User: The target is an acyl carrier protein from Streptomyces; proteins of this family carry acyl chains between enzymes. The binder is a 94-residue minibinder. Which part of the target does it meet?
Target sequence: MATTRRETLEDLIHWRRDLPELRAALRRHTGPATVTFTRSHAAAALERTIAGLAIPSQLAAWTQAVHFEEDVDINDNDLDLLTQFLLELSTPELFTPVTLATCQHWLVRLRSTLDG
Starting binder: QSEEVAKAAIRSLARLLKRKSAENFKRFLSKYSEDQLERFKSAMEEAKEEYGDELGDYFDELIEKLRNAREEVEDDEKATDFVQAILKVLEKKR

Co-folded model of the target and the binder:
């Protein structure tokens, strides 16, 4: 079990544990901490879902948890792209259902770099 | 519209407006159609109505950041219109 808030936030962005466990740990660990969410973290979650190790509804829930943490930061270079990722996968009601096709399209975008 | 949708909309603005530069904010908005931005605005309105008391400090910080962003995005009509529309929703008495 992670022993600090920063360690718990790292476990969250790497999706190392079940979401209820991560949420409980984050409630216990309230000190200052910041972690950086990257293209690699987003891509790994998409790959996990495409491989069948998670279902799309689990990906959506994980994405919400990451998005709702204000201590999860994003570097300026990827701020618009990764904010779009977090918003769209956490709120399919406003956008597109989260499906394997959606996951594959996002994976291509994350790997395509600057042109998108 | 669900609670999660409202919170996700709020969080996306908080992330984009955390920076001093409005460039990411303008680029983010350019990726969405007018219909999508209207749904986003509606989600913000629901968030204010449903969670205005619970998230009051959050909304106060967001209003401050939107006021600052309004000055930084004056050269972009779409961004200016969006910021003013969101401010109108958030500045209502809660």

Model: The site joins helices and loops. Its middle is H67, F68, T83 and L87. On one side lies an acidic stretch with E70, D73, D76 and D80, and on the other T91, E93, L94 and F95. The binder covers it mostly with helix 1 (V5, K7, A8, R11, S12, R15, L16), helped by R19, N24, R27, F28, K31 and Y32, and by R39 and F40 on helix 3. No assay was run; the structures and every effect on binding come from a model's predictions.

User: Start with R15 on helix 1, whose side chain hydrogen-bonds to H67 and to the backbone of V66, H67, E69 and V72. What does R15->N do?

Model: Predicted binding is weaker, so the starting design remains the best design so far. N15 keeps only a hydrogen bond to the backbone of H67. The binder also shifts, and V5 loses T91 and L94, while R19 gains a bond to the backbone of V72. N is shorter than R and uncharged, which probably explains the lost reach.

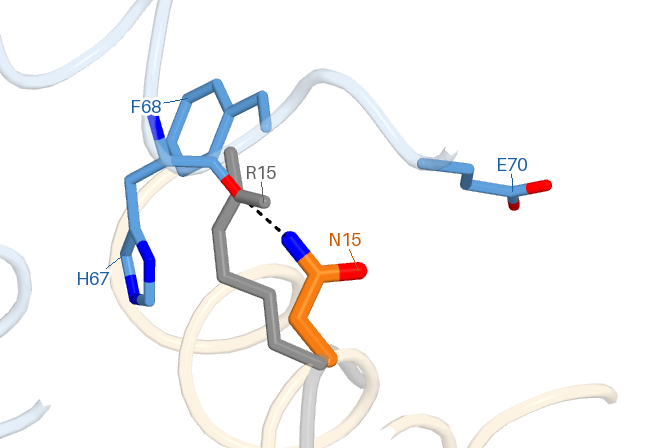
R15->N near target residues H67, F68 and E70, with the old side chain in gray, the new one in orange, the target's residues in blue, and the old binder laid onto the new pose. Each close-up shows one of several predicted models, with close polar atoms joined by dashes; the text goes by what most predictions agree on, which may be fewer bonds.

User: One position along, L16 rests against the target's T83. How does L16->F fare?

Model: The modelled interaction gets much weaker, and the replacement is dropped. F16 still touches T83 and adds D80, but its neighbors suffer: R19 loses its salt bridge with D73 and its bond to the backbone of I74, and N24 comes away from L79. F is bulkier than L, so crowding is a likely reason.

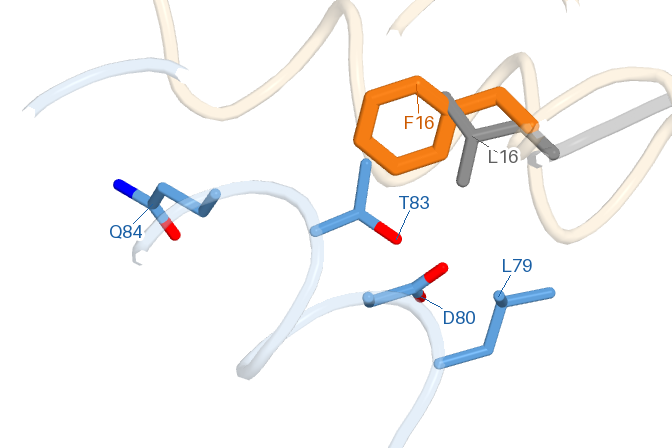
L16->F near target residues L79, D80, T83 and Q84.

User: What about a triple replacement, L16->A/N24->M/R27->Q? In the best design so far, N24 touches L79, and R27 forms a salt bridge with D80.

Model: Much weaker predicted binding again, and nothing is carried forward. A16 is left with only a faint contact to T83, while M24 and Q27 both sit loosely by D80. The salt bridge is gone because Q has no charge, which may be part of the loss. With three replacements made together, none can be singled out.

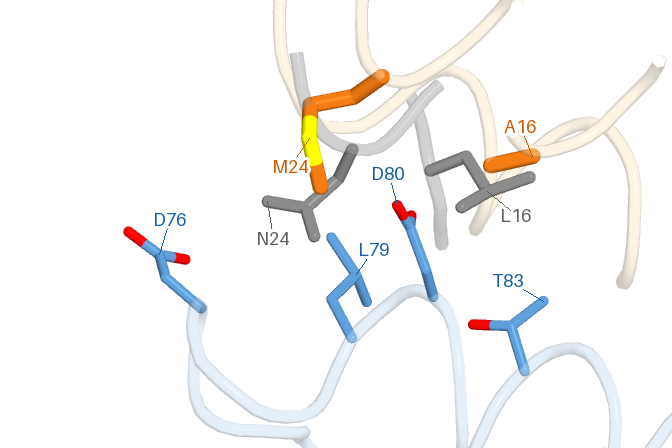
N24->M and L16->A near target residues D76, L79, D80 and T83.

User: Now helix 3, where F40 lies against L87. What does F40->I do?

Model: Here predicted binding is far stronger, and I40 becomes part of the best design so far. I40 has only light contacts, now spread over L87, L94 and F95. Elsewhere, S12 gains a hydrogen bond to H67, while R15 no longer rests against H67. I is smaller than F and still greasy, which may suit this nonpolar patch, but the contacts alone don't account for so large a gain.

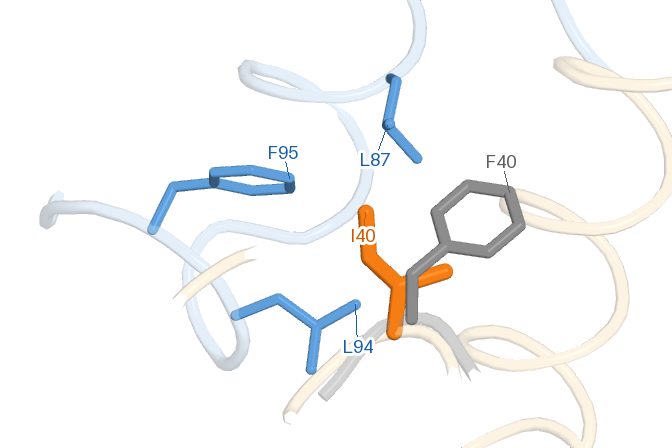
F40->I near target residues L87, L94 and F95.

User: With I40 in place, what happens when R27 on helix 2 is replaced alone, R27->Q?

Model: The modelled interaction becomes much weaker, and R27 stays. R27 had paired with D80 through a salt bridge; Q27 only sits near it. F28 does pick up L87, but A8 loses F68. The likeliest reason is charge: D80 is acidic, and Q can't answer it as R does.

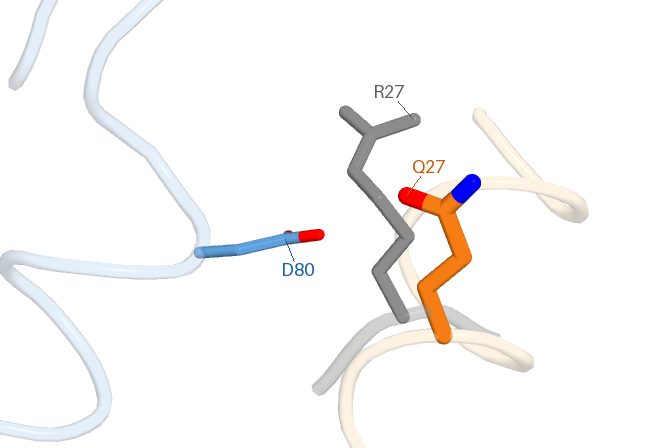
R27->Q near target residue D80.

User: Back to R15, this time keeping the positive charge. How does R15->K compare?

Model: Predicted binding is about the same, so R15 is kept. K15 holds its hydrogen bonds to H67, both side chain and backbone, and now rests against that residue too. It gives up the bond to the backbone of V72, while L16 gains contact with D80. K is also long and positively charged, which probably lets it stand in for R.

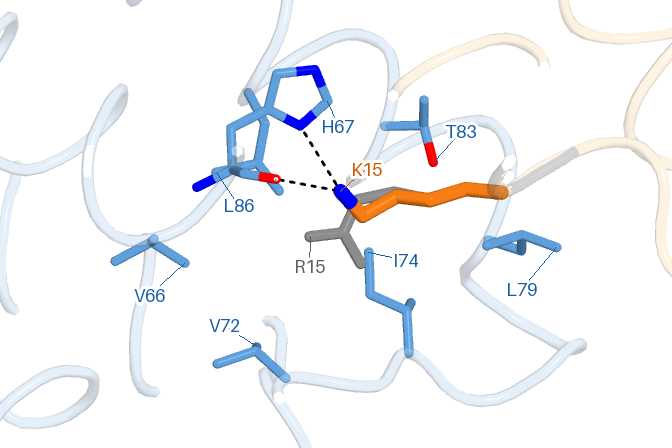
R15->K near target residues V66, H67, V72, I74, L79, T83 and L86.

User: And a greasy side chain at the same place, R15->L?

Model: That variant has weaker predicted binding, and the best design so far is unchanged. All of R15's hydrogen bonds to H67 and V72 disappear, leaving L15 with slight contacts to I74, L79 and T83. L's side chain can't form hydrogen bonds, a plausible reason for the loss.

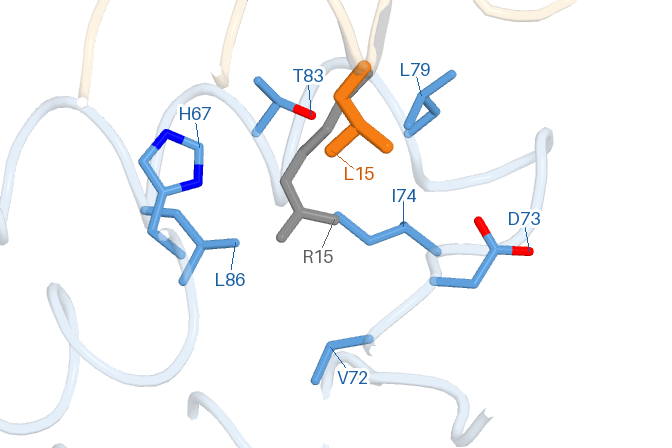
R15->L near target residues H67, V72, D73, I74, L79, T83 and L86.

User: Next come three replacements on helix 1, S12->V/L16->A/K18->R. S12 bonds to H67 and touches L87, and K18 has a salt bridge with D73. What is the result?

Model: The interaction is modelled as much weaker, and all three are set aside. V12 keeps L87 but loses the bond to H67. A16 has no lasting contact with the target, and R18 only hovers near V72 and D73. V5 also lets go of T91, E93 and L94. The small side chain of A16 may leave a gap by T83, though the variant can't separate the three effects.

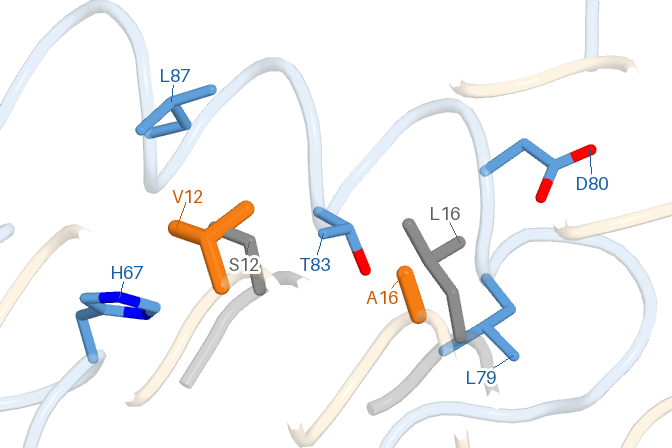
S12->V and L16->A near target residues H67, L79, D80, T83 and L87.

User: What of S12->G/R15->M/K31->E? K31, on helix 2, pairs with D80 but lies near the like-charged R109.

Model: Predicted binding falls sharply, so this variant is not kept. E31 does form a salt bridge with R109 and a hydrogen bond to Q84, yet it gives up the one with D80. G12 has only faint contacts, and M15 touches T83 without R15's hydrogen bonds. V5 loses T91, and N24 loses L79. Placing a negative charge near D80 is a probable cost, but the blame can't be divided.

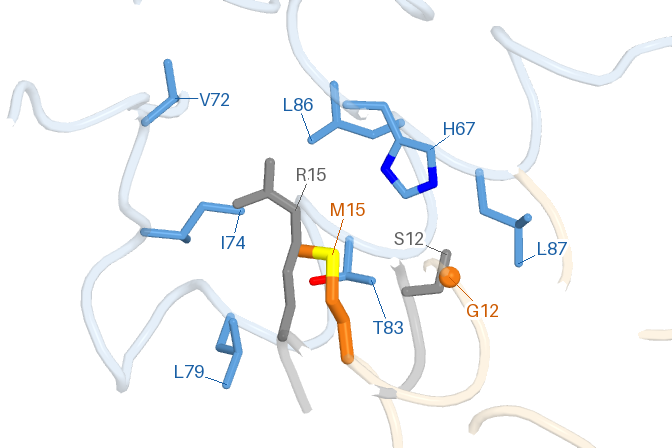
R15->M and S12->G near target residues H67, V72, I74, L79, T83, L86 and L87.

User: Another triple: R11->K/L16->V/N24->S. R11 bonds to the backbone of H67 and lies against H67 and E70. Where does this lead?

Model: To stronger predicted binding, and all three replacements are carried forward. K11 trades the backbone bond for a salt bridge with E70 and contact with H67 and F68. V16 still meets T83, and S24 still meets L79. R15 regains H67 and K31 now touches D80, though S12 loses its bond to H67 and Y32 its contact with Q84. The new charge pair at E70 may help, but the credit belongs to the three together.

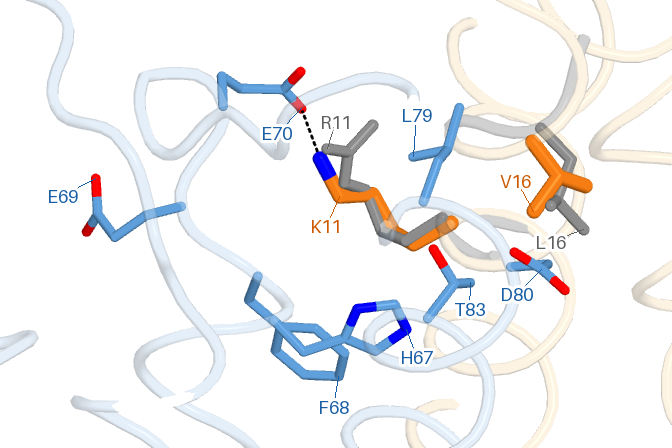
R11->K and L16->V near target residues H67, F68, E69, E70, L79, D80 and T83.

User: From this new best design so far, V5 near the start of helix 1 touches T91, E93 and L94. What about V5->F?

Model: Predicted binding is much weaker, and V5 remains. F5 touches the same three residues, so the loss doesn't show at the position itself. Farther off, S24 leaves L79 and K31 loses its salt bridge with D80, while S12 regains a bond to H67. F's larger size may disturb the fit, but the contacts don't settle it.

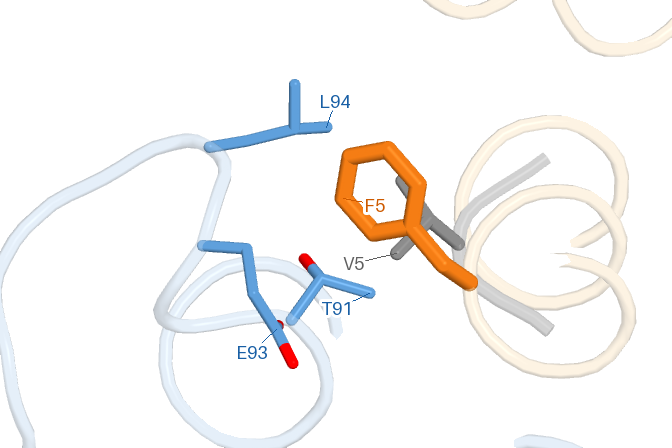
V5->F near target residues T91, E93 and L94.

User: R15 once more, now alone with a long, uncharged side chain: R15->M?

Model: The modelled interaction gets weaker, and R15 stays in the best design so far. M15 rests against H67, F68 and E70 but has none of R15's hydrogen bonds. The binder shifts; S12 gains bonds to H67 and S90, while V5 loses L94 and K7 loses F68. M is flexible and fairly long, so the missing polarity and charge seem to matter more than length.

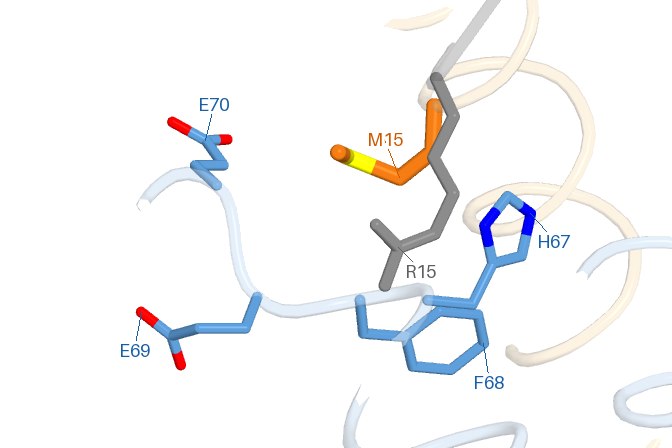
R15->M near target residues H67, F68, E69 and E70, with the old binder laid onto the new pose.

User: How about S12->G/S42->E/A85->E, where S42 and A85 have no lasting contact with the target?

Model: This variant is predicted to bind much more weakly and goes no further. G12 swaps S12's contact with L87 for faint ones with H67 and T83. E42 and E85 still don't touch the target. A8 reaches T91, but S24 loses L79 and K31 loses D80 entirely. G has no side chain to fill the space, a possible factor, though the three replacements can't be told apart.

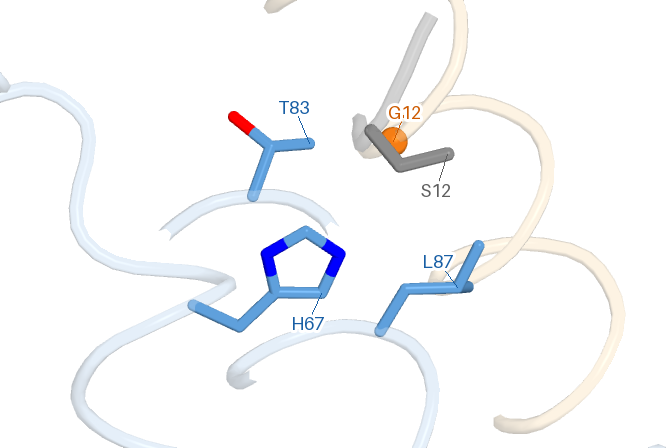
S12->G near target residues H67, T83 and L87.

User: And R15->M/R67->E/Q84->L, with R67 on helix 3 and the binder's Q84 on helix 4?

Model: Predicted binding is again far weaker, leaving the best design so far in place. M15 sits by H67, F68 and E70, without R15's hydrogen bonds. Positions 67 and 84 have no steady contact before or after. The binder shifts: R19 now bonds to H67 and K20 pairs with D80, but K7 and A8 both lose F68. Losing R15's polar grip probably contributes; what the other two add is unclear.

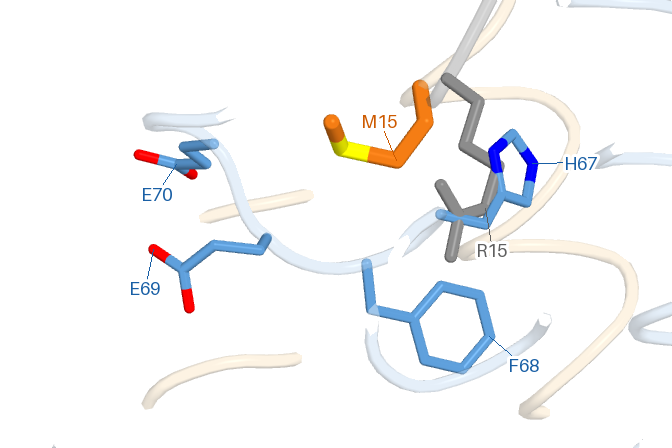
R15->M near target residues H67, F68, E69 and E70, with the old binder laid onto the new pose.

User: What about V5->E/A9->W/S12->P, all on helix 1?

Model: Much weaker, as far as the model can tell: it can't place this variant reliably, so there are no new contacts to compare. Before the change, V5 touched T91, E93 and L94, A9 lay near L87, and S12 rested on L87. E5 would put a negative charge near the acidic E93, one possible problem among three. The replacements are not kept.

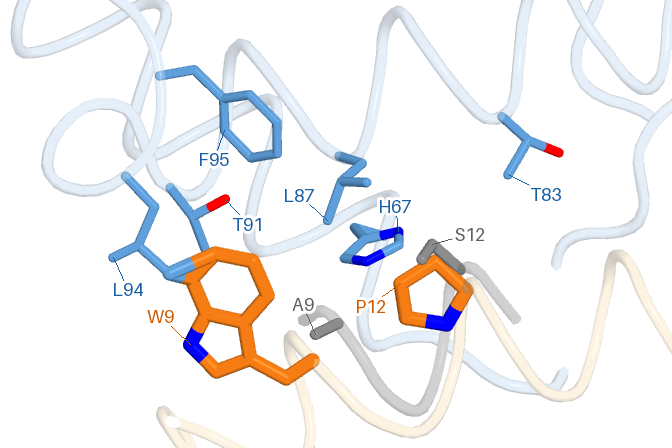
S12->P and A9->W near target residues H67, T83, L87, T91, L94 and F95.

User: Last, K11, which pairs with E70 and touches H67 and F68. What does K11->I do?

Model: Predicted binding is weaker, and K11 stays. I11 still touches F68 but loses H67 and the salt bridge with E70, and R15 drops its bond to the backbone of V66. I carries no charge to pair with E70, which likely explains at least part of the loss.

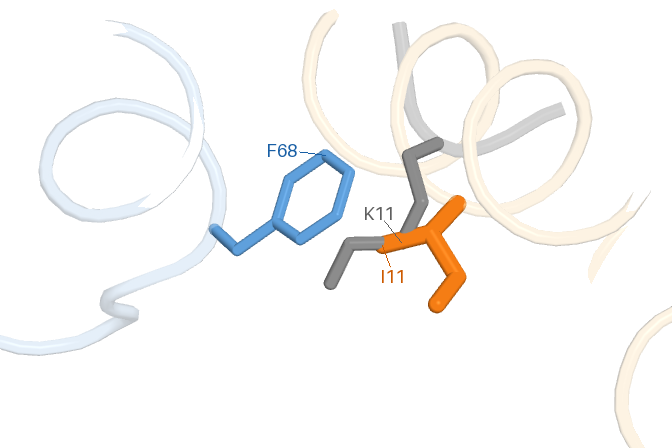
K11->I near target residue F68, with the old binder laid onto the new pose.

User: Which design finishes as the best, then?

Model: The one with F40->I and R11->K/L16->V/N24->S. Its predicted binding is far stronger than the starting design's, and the model is confident of its interface.
Final binder: QSEEVAKAAIKSLARVLKRKSAESFKRFLSKYSEDQLERIKSAMEEAKEEYGDELGDYFDELIEKLRNAREEVEDDEKATDFVQAILKVLEKKR

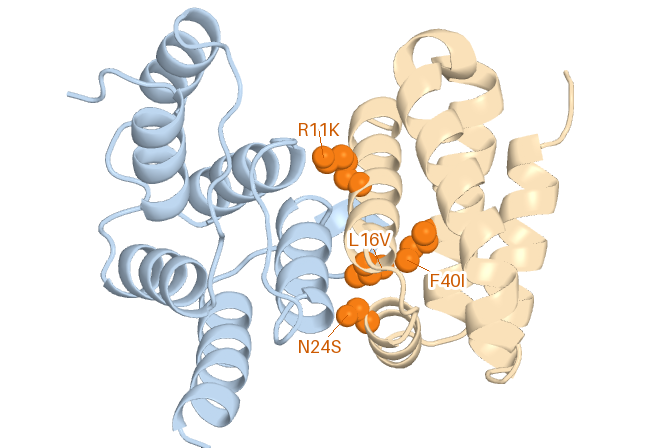
The whole final complex, with the target in pale blue, the binder in pale orange, and the side chains that differ from the start as orange spheres.

User: What does this target want from a binder?

Model: The predictions favor positive charge facing the acidic stretch. R27 should keep its charge for D80, since Q alone is much weaker. Position 15 wants a long, positively charged side chain that can hydrogen-bond around H67: R and K come out level, while N, L and M are all weaker. At position 11, K pairs with E70 and is favored over I; whether it beats R is untested on its own. K31 also pairs with D80, though its swap to E was only tried alongside others.

The greasy contacts seem to want modest size. I is strongly favored over F at position 40, near L87, L94 and F95. V is favored over F at position 5, by T91 and L94. At position 16, against T83, F is much weaker; A appears only in losing combinations and V only in a winning one, so V is a reasonable but unproven choice. S24 has the same standing beside L79.

S12 is best left alone for now: G, V and P all appear in much weaker variants, but never by themselves. Above all, avoid removing positive charge opposite the acids, or adding bulk at positions 5 and 16.